# A Minibinder Against a DUF2141 Domain

The surface covered by this binder was a patch of beta strands edged by loops, on a DUF2141 domain-containing protein from Spirosomataceae. Aromatic and small nonpolar side chains lined the strands, while the loops mixed polar, charged and greasy residues. The binder was a 63-residue design with two helices joined by a loop.

Target sequence: MLMASVEMAPAQLSVEITKLTQSGGTLRVALYKPGAKFGKTTPDFYKNIAINQPGNQVVSFEVPPGTYAVAVYHDLNDNNKMDRNLIGYPKEPFGFSNNYRPTVAAPDFEDCAFQLTEKGATISISLID

Starting binder: QLSEAQLEQIVYRAMELIDQAAEAEDDPDEPPDARRMRRWLFRFFEYRRLMHIYRRILAAQQQ

The two are predicted to dock like this:
């Protein structure tokens, strides 16, 4: 009798994106595992959704249970040009899990971290601009 | 003791260097959509660090 490999079954993570007020472009959703890589390396998982009209979006991932953080932005092809009055602030709407607002410093993983169990999870991220 | 104009020039130059770093040494196997996301997020995070430093310099000069 062969012993089958026991792997953690994927759980469903549903990410609701709200305040998606502009049409066009692409909604880009990045999912990161724990580590020093948050925002520095290729996302561990990602999805890209073409946006034809404003309105809330739900994006689903099927991934192993664990700790994750999400970053999302609405890519409008603005090239992230600097506004003199908002130096370093992106023009594209963005959001993070836990609705973390990085007002002073860059977010770290712990600010945005949440748990996905075998039962799944639903989180909501409100975009800001 | 830097003037507001001198600090702004430093910030602009630092942003140019961050942009160059975001573009450098791409993994040739990275999918294009993932690369676009990584570059955007890299700039977002590094710009926030830069602005944090800039604001601390301003505060120190006012003290």
């Amino acid at each position: 009798m062969l012993m089958a490999s026991v792997e953690m079954a994927p759980a469903q993570l549903s990410v609701e994106i709200t305040k998606l007020t502009q049409s066009g472009g692409t909604l880009r959703v990045a999912l990161y595992k724990p580590g020093a890589k948050f925002g520095k390396t290729t996302p561990d998982f990602y999805k890209n959704i073409a946006i034809n009209q404003p309105g809330n979006q739900v994006v689903s991932f099927e991934v192993p249970p664990g700790t994750y953080a999400v970053a999302v932005y609405h890519d409008l092809n603005d090239n992230n040009k600097m506004d003199r009055n908002l130096i370093g602030y992106p023009k594209e709407p963005f959001g993070f899990s836990n609705n973390y607002r990085p007002t002073v410093a860059a977010p770290d993983f712990e600010d945005c971290a949440f748990q996905l169990t075998e039962k799944g999870a639903t989180i909501s991220i409100s975009l800001i601009d | 003791q830097l003037s507001e104009a001198q600090l702004e020039q430093i910030v602009y130059r630092a942003m140019e260097l961050i942009d160059q770093a975001a573009e450098a040494e791409d993994d040739p196997d990275e999918p294009p959509d993932a690369r676009r996301m990584r570059r955007w997020l890299f700039r977002f995070f590094e710009y926030r660090r830069l602005m944090h430093i800039y604001r601390r310099i301003l505060a120190a000069q006012q003290q």

All structures and binding outcomes here were predicted by computation, and none was measured. Each step altered the running best, initially the starting binder, and was compared with it.

## Step 1: R36Q and F42R

With R36Q and F42R in the second helix, the design was about as likely to bind, by the model. Binder Arg36 had formed a salt bridge with target Asp75 while lying near the positive Arg28; glutamine gave up both and met target Asn80. Binder Phe42 had shared a backbone hydrogen bond with target Gly39; arginine still touched Gly39 but brought positive charge near Lys40. Gains and losses may have cancelled, and neither change was kept.

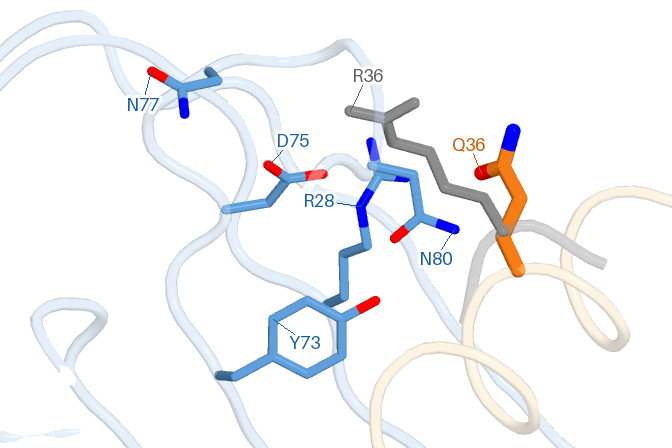
R36Q near target Arg28, Asp75 and Asn80, with the old side chain gray, the new one orange and target residues blue. Each close-up shows one of several predicted models, with close polar atoms joined by dashes; only those that persist from model to model count as bonds in the text.

## Step 2: L41K

L41K, in the second helix, made a far poorer predicted binder. Binder Leu41 had nestled against target Tyr32, Gly39 and Ala71, and the lysine variant could not be placed reliably. Burying a charge in this largely nonpolar site was probably costly. Leucine stayed.

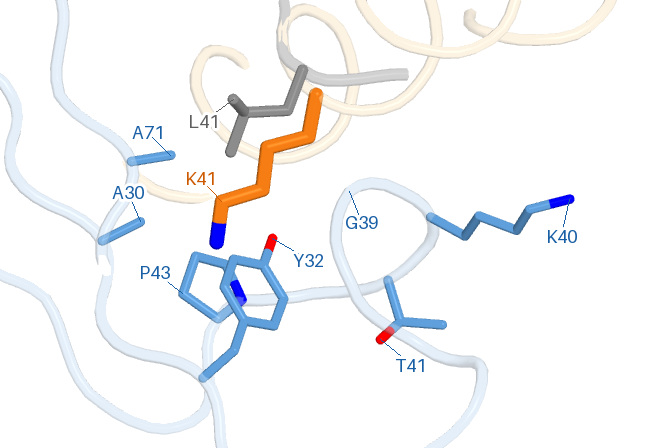
L41K, overlaid on the earlier pose, among target Tyr32, Gly39 and Ala71.

## Step 3: L41R and F45N

Combining L41R and F45N left the design far less likely to bind, by the model. Binder Phe45, a turn beyond Leu41, had covered target Phe38, Gly39, Phe96, Ala106 and Pro107. With both hydrophobic residues replaced, no dependable binding arrangement emerged, and the pair was discarded. Arginine may have posed the same problem as lysine, though its effect could not be separated from asparagine's.

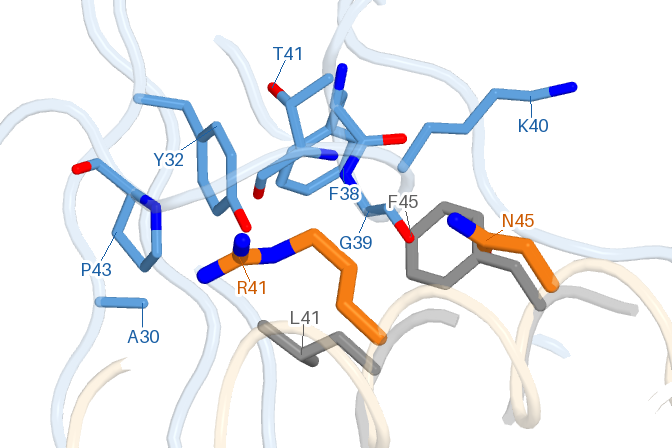
L41R and F45N, overlaid on the earlier pose, near target Tyr32, Phe38 and Gly39.

## Step 4: E8M

E8M, in the first helix, gave neither a better nor a poorer predicted binder. Neither glutamate nor methionine consistently reached the target, so the added greasiness apparently had nothing to cover. Contacts gained elsewhere brought no clear benefit, and the change was dropped.

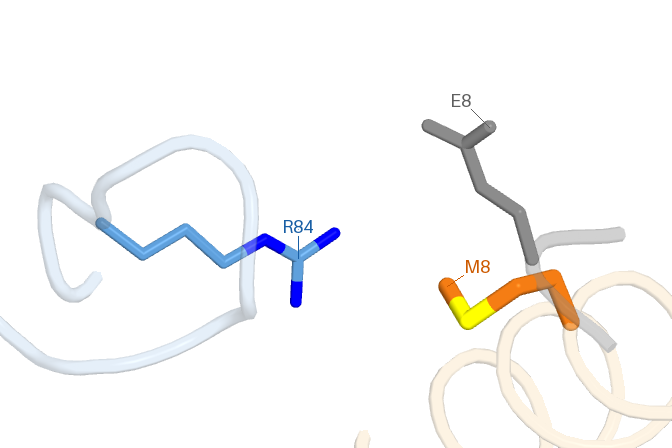
E8M and target Arg84.

## Step 5: Y47I

After Y47I, in the second helix, the modelled likelihood of binding was much the same. Binder Tyr47 had grazed target Gly88, and isoleucine merely brushed Met82. Such a marginal contact probably placed little demand on side-chain shape. The starting binder remained the running best.

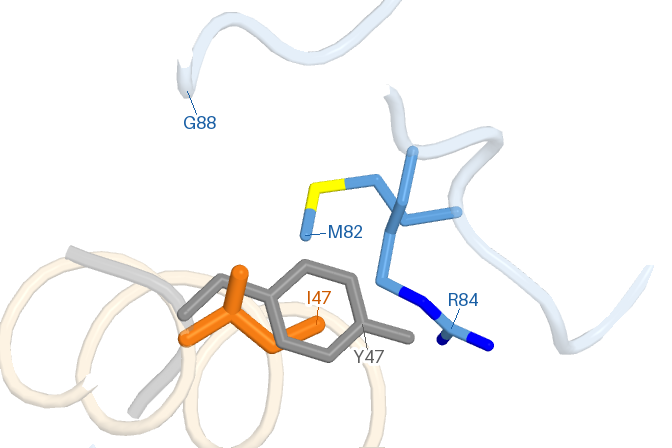
Y47I beside target Met82, Arg84 and Gly88.

## Step 6: M15Y and R43S

Together, M15Y and R43S produced a better predicted binder. In the first helix, binder Met15 had rested on target Ile87; tyrosine lay against Arg84 instead, while binder Val11 and Tyr12 took up contact with Ile87. In the second helix, binder Arg43 had only skimmed target Asn80, and serine only skimmed Met82.

An aromatic ring can pair well with arginine, and the first helix may have settled more snugly against this target loop. Removing a long, charged side chain could also have helped, so neither change could take sole credit. This variant became the running best.

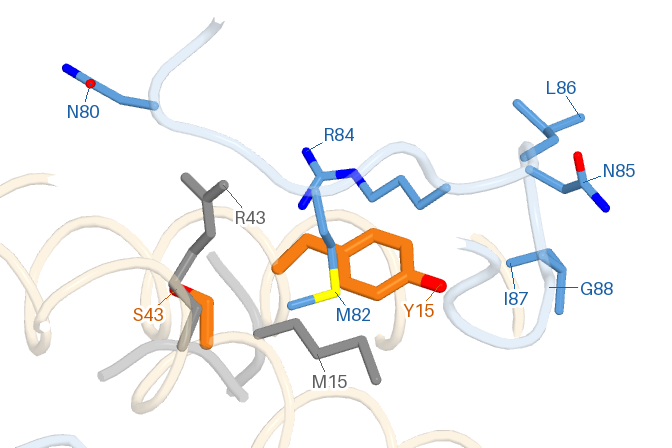
M15Y and R43S along target Asn80, Met82, Arg84 and Ile87.

## Step 7: V11W and M51L

The variant carrying V11W and M51L was less likely to bind, by the model. Binder Val11, in the first helix, had touched target Ile87, and binder Met51, in the second, had stretched across Ile87, Gly88 and Tyr89. Neither replacement held a lasting contact, and binder Tyr12 and Arg55 also lost their hold on that loop. A bulky ring, a shorter branched chain, or both may have spoiled the fit. Neither was retained.

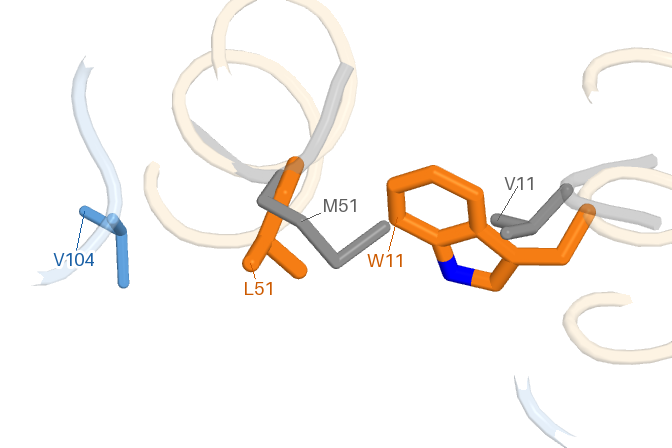
V11W and M51L, with the old binder overlaid on the new pose and target Val104 drawn.

## Step 8: M37F

M37F, in the second helix, made the design more likely to bind, by the model. Binder Met37 had contacted target Arg28, Ala30, Pro43 and Tyr46. Phenylalanine let go of Tyr46 but kept the others and added Val29, Ala71, Val72 and Tyr73. Its broad, rigid ring probably filled the space over the small alanines more completely than flexible methionine had. The change joined the running best.

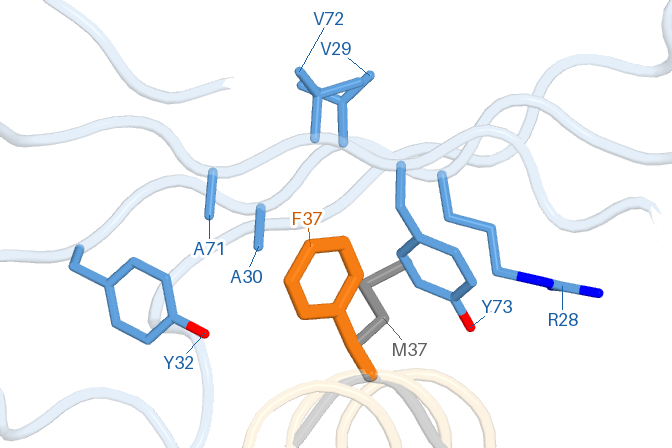
M37F against target Arg28, Ala30, Ala71 and Tyr73.

## Step 9: F45I

F45I yielded a poorer predicted binder. In the running best, Phe45 of the second helix lay against target Phe94, Phe96, Pro102, Ala105 and Ala106; isoleucine touched Phe38 and Pro107 instead. Hydrophobicity alone seemed insufficient in this aromatic, proline-edged site, which probably suited the reach and flat face of a ring. Phenylalanine stayed.

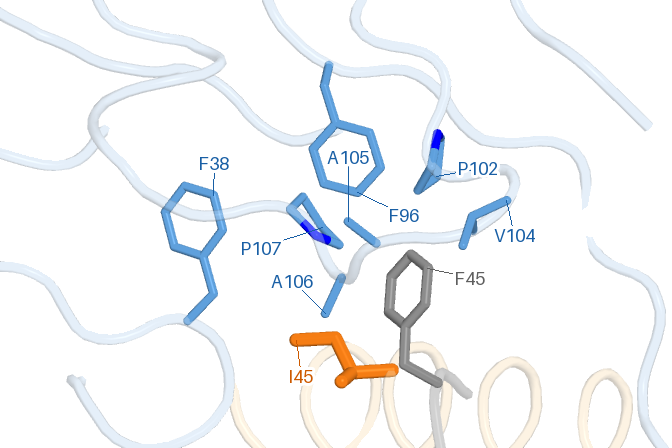
F45I among target Phe38, Phe96, Pro102 and Pro107.

## Step 10: R48P

With R48P, the design was a far poorer predicted binder. Binder Arg48 had lain along target Tyr89 and Pro90 and hydrogen-bonded to the backbone of Thr103. Proline kept none of this, and the first helix lost contacts with target Ile87. Because proline lacks a backbone NH, it may also have distorted the second helix. The change was rejected.

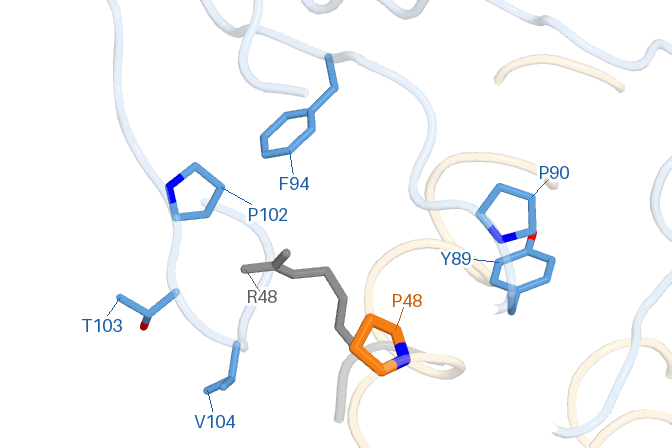
R48P near target Tyr89, Pro90 and Thr103.

## Step 11: V11F and R36Y

By the model, V11F with R36Y was far less likely to bind. Like tryptophan before it, phenylalanine at binder position 11 lost touch with target Ile87. Tyrosine at position 36 gave up the salt bridge to target Asp75, although it touched Arg28, Asn79 and Asn80 and made a backbone hydrogen bond with Tyr73. Either ring could have disturbed the fit, and both were discarded.

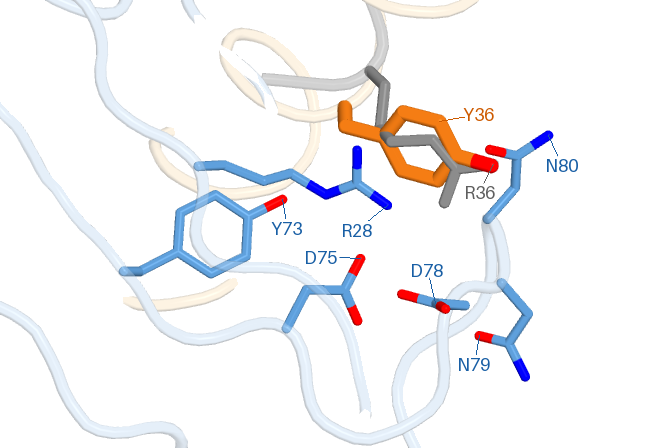
R36Y near target Arg28, Tyr73, Asp75 and Asn80.

## Step 12: R38D and W40Y

Pairing R38D with W40Y in the second helix gave a far poorer predicted binder. Binder Arg38 had run along target Gly39, Lys40 and Thr41, while binder Trp40 had met Tyr73, Glu92 and Phe94. The variant's position on the target was uncertain. Both replacements were smaller and one reversed a charge, but their effects could not be told apart. Neither was carried forward.

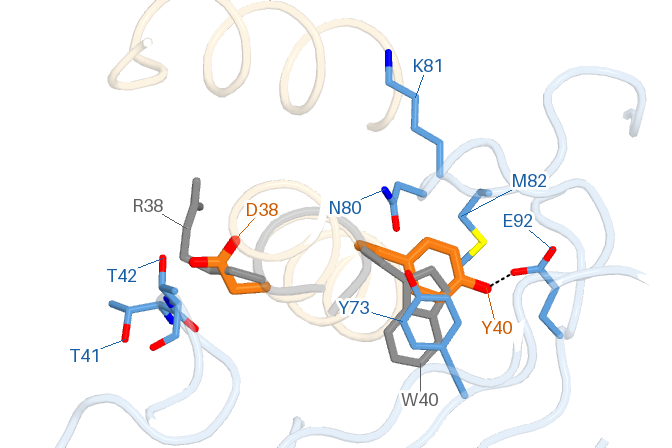
R38D and W40Y near target Thr41, Tyr73 and Glu92.

## Step 13: R38M

R38M alone made binding far less likely, by the model, again without a trustworthy placement. Arginine's charged, hydrogen-bonding tip, absent from both methionine and aspartate, may have mattered beside the target's Gly39–Thr41 loop, though the contacts did not explain so large a loss. Losing Arg38 might therefore have accounted for the previous step too. Arginine stayed.

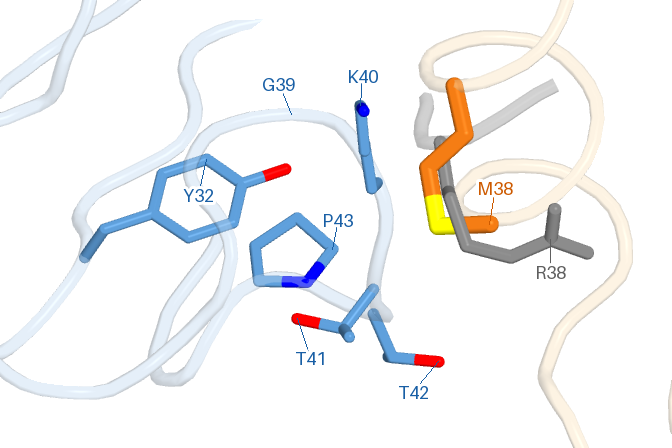
R38M beside target Gly39, Lys40 and Thr41.

## Step 14: E25D

E25D, in the first helix, left an equally good predicted binder, or nearly so. Binder Glu25 had leaned against target Lys40, and aspartate formed a salt bridge with it. Such pairs often add little when water competes for the charges, which may have applied here. The change was not kept.

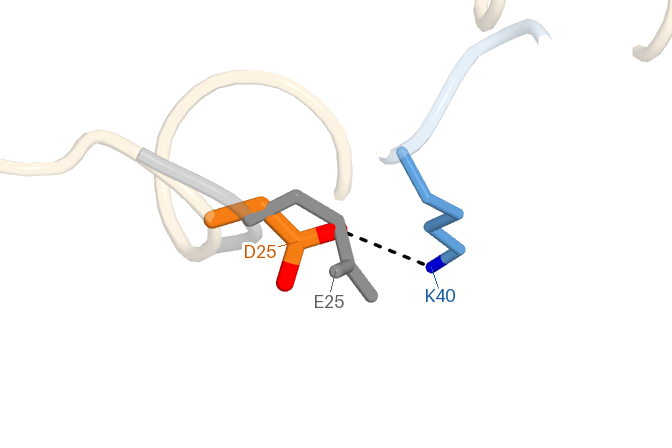
E25D and target Lys40.

## Step 15: E30D

With E30D in the binder's connecting loop, the model judged binding about equally likely. Both acids touched target Thr42 and hydrogen-bonded to it, suggesting that either length served. The running best was unchanged.

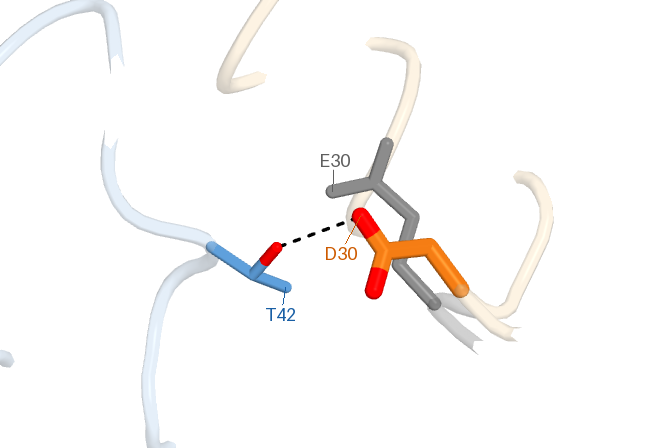
E30D and target Thr42.

## Step 16: E8Q and P31M

E8Q and P31M together made a comparable predicted binder. In the first helix, binder Glu8 had by now come to touch target Ile87, and glutamine did likewise. At binder loop position 31, proline and methionine each just reached target Tyr46. The salt bridge from binder Arg36 to target Asp75 disappeared without evident cost. Neither change was adopted.

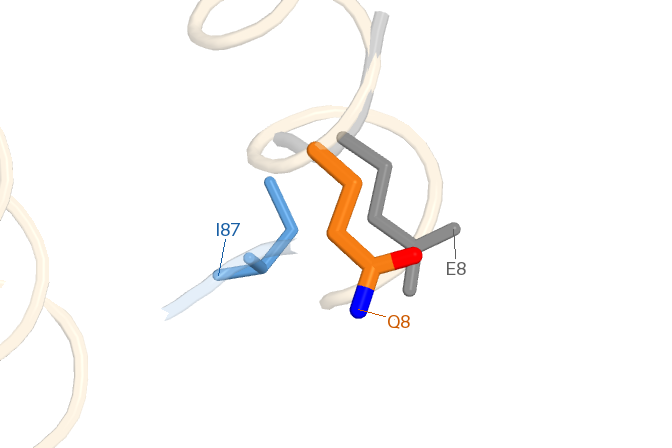
E8Q and target Ile87.

## The final design

The overall best came from step 8 and carried M15Y, M37F and R43S. It was a far better predicted binder than the start, and its interface was modelled with confidence.

Final binder: QLSEAQLEQIVYRAYELIDQAAEAEDDPDEPPDARRFRRWLFSFFEYRRLMHIYRRILAAQQQ

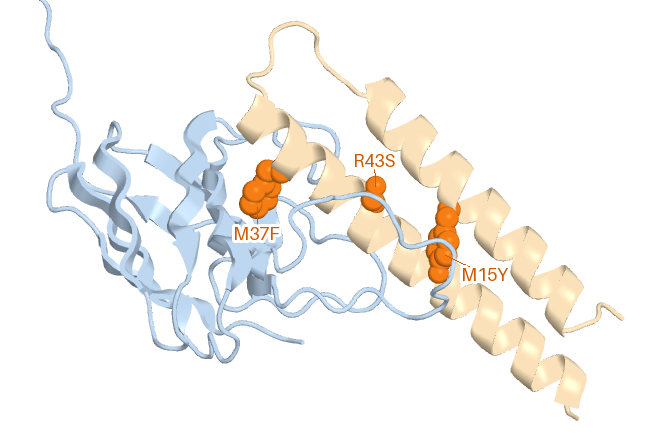
The final complex, with the target pale blue, the binder pale orange and side chains differing from the start as orange spheres.

## What this target wants from a binder

The predictions favored a hydrophobic face on the binder's second helix: phenylalanine at 37 over target Ala30, Ala71 and Tyr73, leucine at 41, and phenylalanine at 45 against target Phe94 and Phe96. Binder Trp40 and Phe44 extended that face, though neither was changed alone. Arginine was preferred at binder positions 38 and 48, beside target loops.

Around target Met82 to Tyr89, the predictions favored binder Tyr15 paired with Ser43, and retention of Val11 and Met51, all on evidence from paired changes. Binder positions 8, 25, 30, 31 and 47 tolerated the replacements tried, and the salt bridge to target Asp75 appeared dispensable.

The changes to avoid, by the model, were positive charge at binder position 41, loss of the ring at 45, proline at 48, replacement of Arg38 and, less certainly, a bulky aromatic at 11.